The target is a GCN5 family acetyltransferase.

Target sequence: MDLYGASRATTPGDPYRRPGRQDFSDRLTTDMRRPGFTMVIAETDGLTGCAFGFPVCGDGSWWLGFEGTLPRRVGQLTVCGGVFAFADIMIRPHPQDRVIARRVQERLLTDRQASLGATLVDHADRPTLSALRSWGWLDIGELRRPLAATTLRALVYPLGDRPHDEAGEPRHHPPRR

Starting antibody Fv, numbered sequentially along each chain: VH: QVQLQESGPGLVKPSETLSLTCTVSGFLIKYSEIHWVRQAPGKGLEWLGVIFRGGNTNYNTPFTSRLTISVDTSKNQFSLKLSSVTAADTAVYYCARENELALAHWGQGTLVTVSS VL: EIVLTQSPDFQSVTPKEKVTITCRASQSVTQLLHWYQQKPDQSPKLLIKHGTTLESGIPSRFSGSGSGTDFTLTINSLEAEDAATYYCQQDYGTPLTFGQGTKLEIK

Modelled complex:
Amino acid sequence: MDLYGASRATTPGDPYRRPGRQDFSDRLTTDMRRPGFTMVIAETDGLTGCAFGFPVCGDGSWWLGFEGTLPRRVGQLTVCGGVFAFADIMIRPHPQDRVIARRVQERLLTDRQASLGATLVDHADRPTLSALRSWGWLDIGELRRPLAATTLRALVYPLGDRPHDEAGEPRHHPPRR
Amino acid sequence: QVQLQESGPGLVKPSETLSLTCTVSGFLIKYSEIHWVRQAPGKGLEWLGVIFRGGNTNYNTPFTSRLTISVDTSKNQFSLKLSSVTAADTAVYYCARENELALAHWGQGTLVTVSS
Amino acid sequence: EIVLTQSPDFQSVTPKEKVTITCRASQSVTQLLHWYQQKPDQSPKLLIKHGTTLESGIPSRFSGSGSGTDFTLTINSLEAEDAATYYCQQDYGTPLTFGQGTKLEIK
């Protein structure tokens, strides 16, 4: 799990300190128990990108506390089971980080047959928000969980559908447990 | 390669039902959202409605009582029916496939004229 | 219903010049705004998605900017083939809506 430490250590102006590997390991350990948990690793010249998450429940509870009206397409994809929550995405600082990020994001969504990735980030975590936006994530508003003190930014990543492959239907994998 | 093609009668009499088919290829229908959009001659684009994966629909408010959008997955076809048409329903009708939340793939359109 | 107002309605422009078309939404649509080109007797063609992202296969002279309520489509160094009507479209709210269109003519 050295990728997390390297990613955070090279981000100037990170306003918080936490054990990089320990925080990631704790979240991973907790999230591995969720139904439909999936993790993807992309390697180019070593381990360079990782993401994991779980399906968003169609009852809409993931979005609880969203300020204003949830965008129509996001809400309807949630009900249809087309949204996958990215609990974490980490890309090693690299001149081609956008390419690696796209690969990891699209691979995870394809493996889960999802149309939309979703993530919630502390509004004060400007380095993470800047990175996600540079990797193609769309900021759709603010979310404050009931009784929570923290305001979160809600971001989505729409998967670009691939046509049927040049010779047949797209390849999809069942979720791994 | 994603393709959509609209078909149906070019002429419909007032008060009758306009019925169109969108035949599709190059994508999996069960993972797709299909929209219908129309354009009256010399006018802008007007969104009619969408059918989601799973079969649920959402229609633009003026059309809720007259519009039906459906899918036949065995035939790779989407259908549009608009009842009780008038001359105001004369337009080019497009089907379009949503990709990345945008209407990325459009059929060629089919002109429907409502005339006695 | 979210109203999209484009400006200008019509513009006649000399080849190789820069054109700017604006789209103003009646409420924030975040980045969920898209731009389409429609040539006479053709289907609309997606140019820009999510406010700023160039669709694959679209020439780099096209670009988009903005978020929230104010969006701009820019066409640098116009080509004769860019004569068309341009539409913005939002899918943030229900119903999906289009701007009224901006017709560009090339002098």

All structures and binding effects here are computed predictions, not laboratory measurements.

What happens when heavy-chain L28Q and N99Y are made together? In the starting design, L28 rests against target P170, while N99 touches target G160 and hydrogen-bonds to the backbone of target D161. The pair is predicted to diminish binding and is set aside. The mutant has no reliable modelled placement, so neither substitution can be singled out.

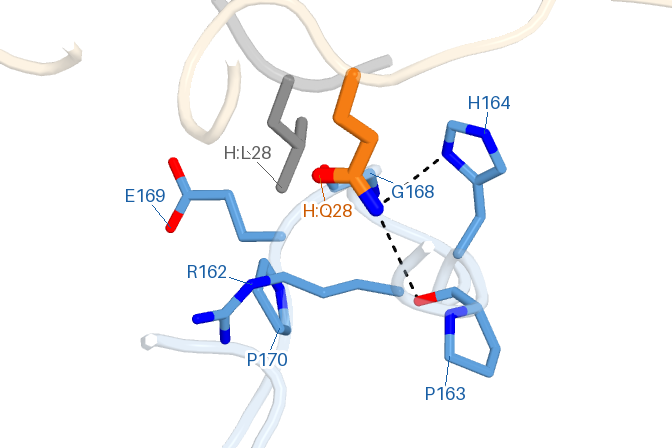
Heavy-chain L28Q near target E169 and P170, with the old side chain gray, the new one orange and target residues blue. Each close-up shows one of several predicted models, with close polar atoms joined by dashes; a bond that most other predictions lack is treated as absent in the text.

What does heavy-chain N99S do alone? It shortens the side chain that meets target G160 and D161. This substitution is expected to hurt, and N99 stays. The new contacts are uncertain, but the position may need asparagine's particular reach and hydrogen-bonding geometry, which neither serine nor tyrosine reproduces.

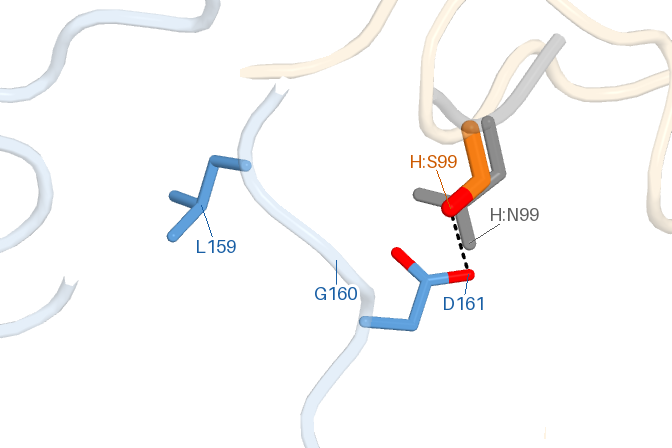
Heavy-chain N99S beside target L159, G160 and D161.

How does heavy-chain E100L fare with light-chain T94S? E100 lies against target P158 and G160, and T94 touches and hydrogen-bonds to target R72. Together they are predicted to diminish binding, leaving the parent sequence unchanged. With no dependable structure for this mutant, the loss cannot be traced to either site.

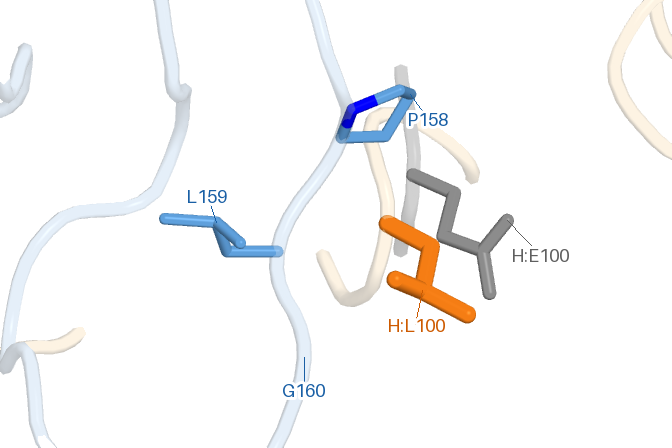
Heavy-chain E100L beside target P158, L159 and G160.

What comes of a larger ring, through light-chain H50W? The histidine sits against L138 in a target strand. The substitution is predicted to leave binding about the same and is not kept. Tryptophan retains that contact and also reaches target P158, but the extra surface apparently adds little.

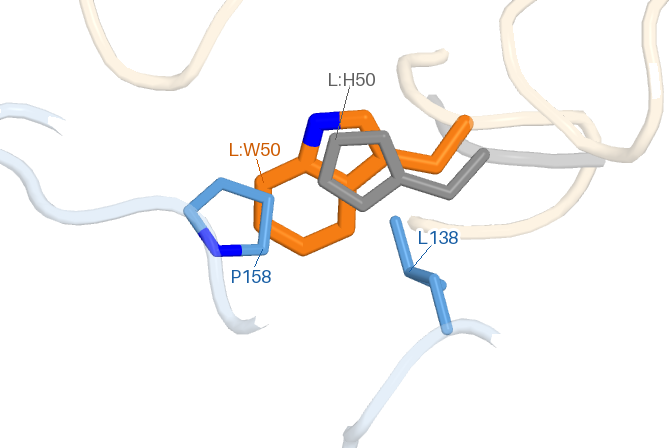
Light-chain H50W with target L138 and P158.

What if heavy-chain E100I accompanies light-chain H50W? In the parent sequence, E100 meets target P158 and G160, and H50 meets target L138. This combination is expected to hurt badly and is dropped. Its binding geometry is unresolved. Since H50W alone makes little difference, suspicion falls on E100I or the pairing; isoleucine's branch near the backbone may fit this loop poorly.

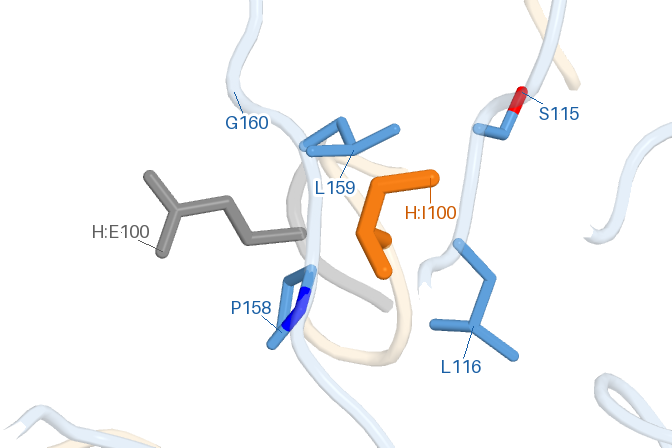
Heavy-chain E100I near target S115, L116, P158 and G160.

What is the effect of heavy-chain F27E plus light-chain Y92M? F27 has no consistent target contact. Y92 lies against target P71, hydrogen-bonds to the backbone of target T69, and shares a backbone-to-backbone hydrogen bond with target R72. The substitutions are predicted to diminish binding, so neither is retained. No trustworthy complex emerges. Losing tyrosine's ring and hydroxyl could be responsible, as could a new charge disturbing the heavy-chain loop.

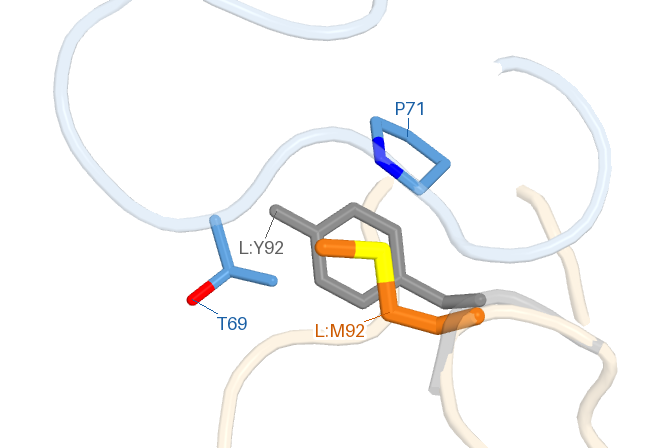
Light-chain Y92M with target T69 and P71.

How do heavy-chain H35S and E100M work together? H35 makes no stable contact with the target, while E100 touches target P158 and G160. The pair is predicted to boost binding greatly, and this mutant becomes the parent sequence. S35 also lacks a stable contact, and M100 touches the same residues as before, so the contacts do not explain the gain. A smaller residue at heavy-chain 35 might let neighboring loops settle differently, but its effect is not isolated.

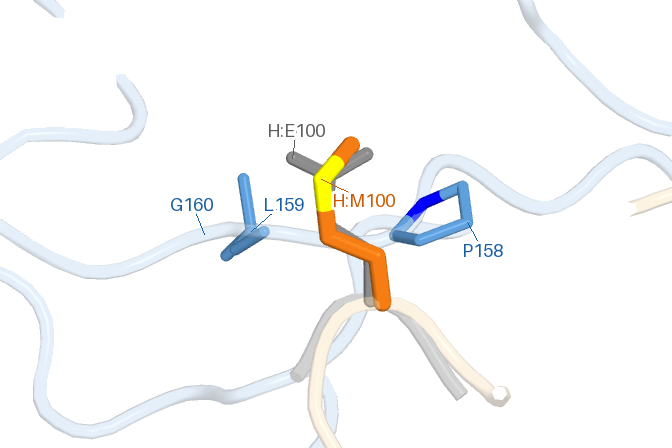
Heavy-chain E100M beside target P158, L159 and G160.

What follows from heavy-chain Y31W combined with the reversion M100E? Y31 leans on target Q113, and M100 on target P158 and G160. These substitutions are expected to help, and both are carried forward. W31 only grazes target Q113, while the restored glutamate keeps methionine's partners, leaving no obvious cause. Methionine is evidently unnecessary for the advantage over the start, since the parent sequence now differs from it only by heavy-chain Y31W and H35S.

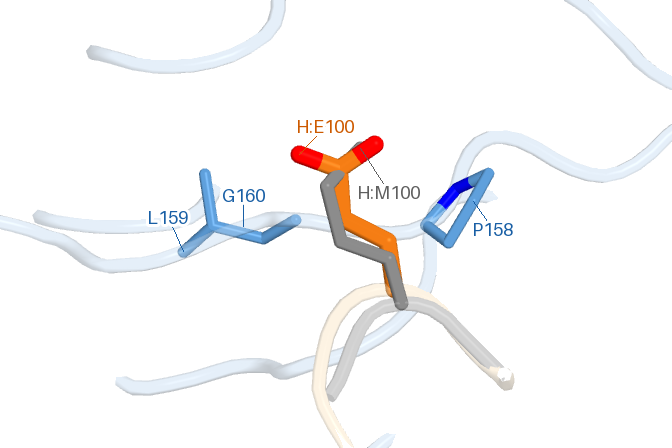
Heavy-chain M100E beside target P158, L159 and G160.

What do the aromatic substitutions heavy-chain L28Y and E33W bring? In the current parent sequence, L28 touches target E169, and E33 lies against target R73 and forms a salt bridge with it. They are predicted to diminish binding sharply and are discarded. Y28 has no lasting contact. W33 meets target R73, Q76 and L77, and heavy-chain R53 loses its hydrogen bond to target S115. Added bulk probably cannot replace the salt bridge, though either substitution may contribute.

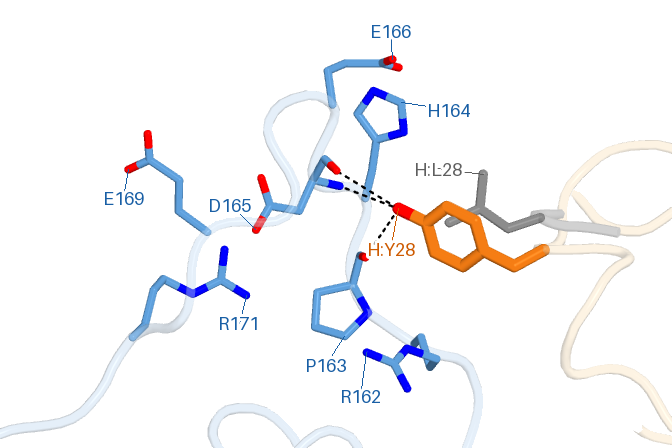
Heavy-chain L28Y near target P163, H164 and E169.

How does the interface respond to heavy-chain E98Y? E98 forms salt bridges with R72 and R73 in a target helix. The substitution is expected to hurt severely, so glutamate remains. Tyrosine rests against target R73 without either bridge, and the bridge between heavy-chain K30 and target E169 also disappears. The adjacent arginines appear to need a negative partner here.

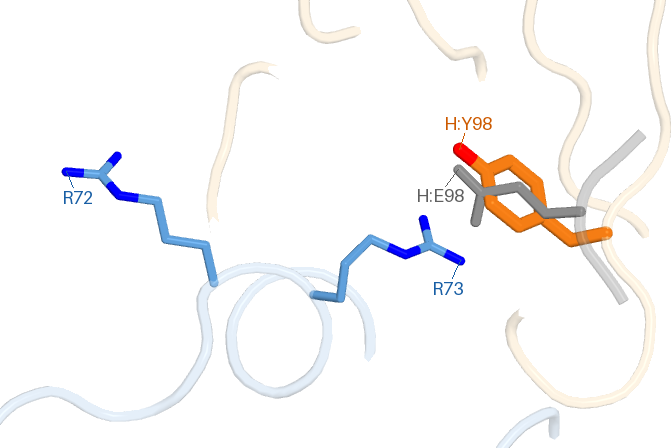
Heavy-chain E98Y with target R72 and R73.

What about heavy-chain E98D? It shortens the side chain bridging target R72 and R73 while preserving its charge. This is predicted to diminish binding, though less than tyrosine does, and is not adopted. Aspartate touches and bridges only target R73, and heavy-chain K30 again loses target E169. Reach seems to matter as well as charge.

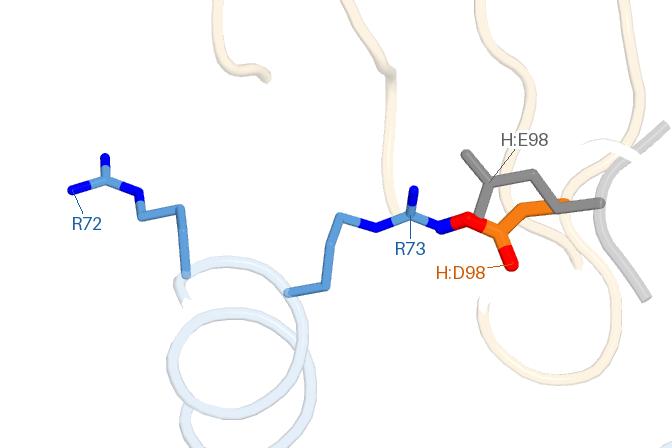
Heavy-chain E98D with target R72 and R73.

What changes when light-chain L32I joins heavy-chain E98D? L32 sits against target P71, while E98 pairs with target R72 and R73. The two are predicted to diminish binding substantially, and the parent sequence stands. D98 bridges target R73 and adds a backbone hydrogen bond to it. I32 still meets target P71, but light-chain Q31 loses contact with target L138. The penalty exceeds that of E98D alone, suggesting that isoleucine's shape unsettles the light-chain loop in this setting.

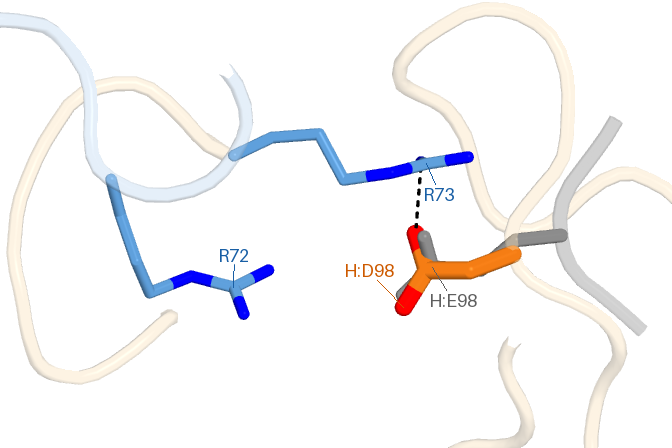
Heavy-chain E98D in the double mutant, beside target R72 and R73.

What does one added methyl group do in light-chain G93A? The glycine only brushes target R72. The substitution is predicted to boost binding and enters the parent sequence. Alanine's own contact is just as faint, but heavy-chain E33 gains a salt bridge to target R72, while heavy-chain K30 and R53 lose their links to target E169 and S115. The benefit may be indirect, perhaps because alanine stiffens the loop beside the arginine.

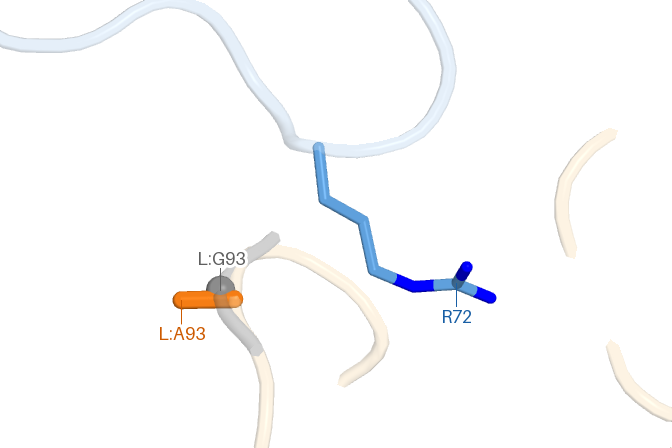
Light-chain G93A beside target R72.

How does heavy-chain F52R combine with light-chain Q31M? F52 rests on target Q76; Q31 touches target L138 and hydrogen-bonds to the backbone of target D139. The pair is expected to make little difference and is not kept. R52 still meets target Q76 but sits near the like charge of target R72, and M31 merely skims target D139. Heavy-chain E98 switches its bridge from target R73 to R72. These sites may be tolerant, or opposing effects may cancel.

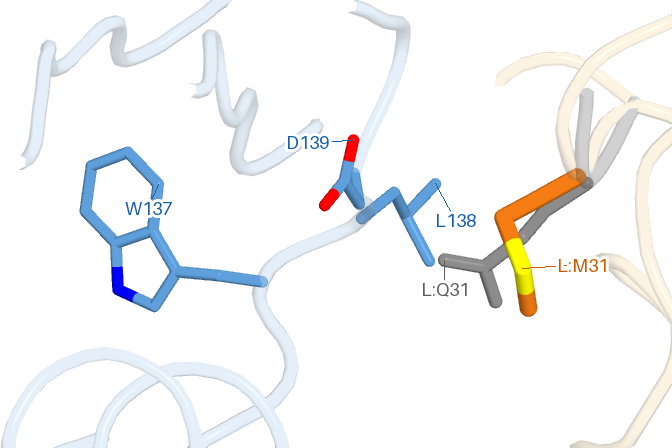
Light-chain Q31M with target W137, L138 and D139.

What results from light-chain D91W? The aspartate forms a salt bridge with target R72. The substitution is expected to hurt greatly and is rejected. Tryptophan instead contacts target R73 and L77, the antibody shifts, and heavy-chain E33 loses its bridges to both arginines. Trading a small acid for a bulky ring likely disrupts the surrounding charge network.

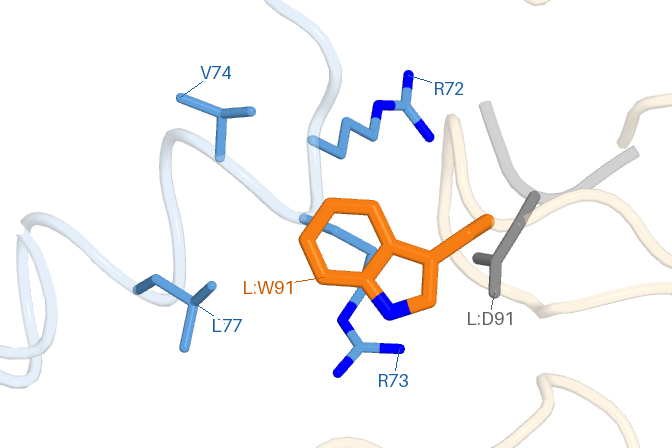
Light-chain D91W near target R72, R73, V74 and L77.

The best design in the series carries heavy-chain Y31W and H35S with light-chain G93A. It has a confidently modelled interface and is predicted to bind far better than the start.

Its sequence: VH: QVQLQESGPGLVKPSETLSLTCTVSGFLIKWSEISWVRQAPGKGLEWLGVIFRGGNTNYNTPFTSRLTISVDTSKNQFSLKLSSVTAADTAVYYCARENELALAHWGQGTLVTVSS VL: EIVLTQSPDFQSVTPKEKVTITCRASQSVTQLLHWYQQKPDQSPKLLIKHGTTLESGIPSRFSGSGSGTDFTLTINSLEAEDAATYYCQQDYATPLTFGQGTKLEIK

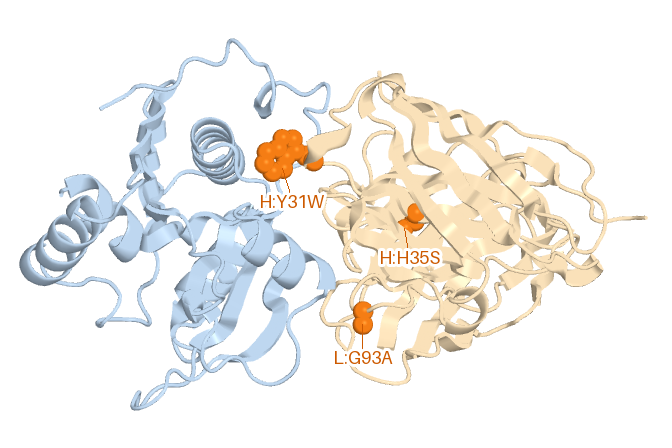
The whole complex, with the target pale blue, the antibody pale orange, and the side chains of heavy-chain W31 and S35 and light-chain A93 as orange spheres.

Against this target, the predictions favor acidic side chains around target R72 and R73: glutamate at heavy-chain 33 and 98, and aspartate at light-chain 91. Along target P158 to D161, they favor heavy-chain N99 for its hydrogen bond and an unbranched glutamate or methionine at heavy-chain 100, supported by the salt bridge from heavy-chain R97 to target D161. Light-chain L32 and Y92 supply nonpolar surface against target P71. Small residues at heavy-chain 35 and light-chain 93, serine and alanine respectively, accompany heavy-chain W31 in the preferred design, although only the alanine's benefit is isolated.

The predictions argue against replacing the arginine-facing acids with aromatic rings, shortening heavy-chain E98 or N99, and, more tentatively, placing branched hydrophobic residues at heavy-chain 100. Light-chain 31 and 50 and heavy-chain 52 appear more forgiving. Overall, matching charge and reach is expected to help more than adding bulk.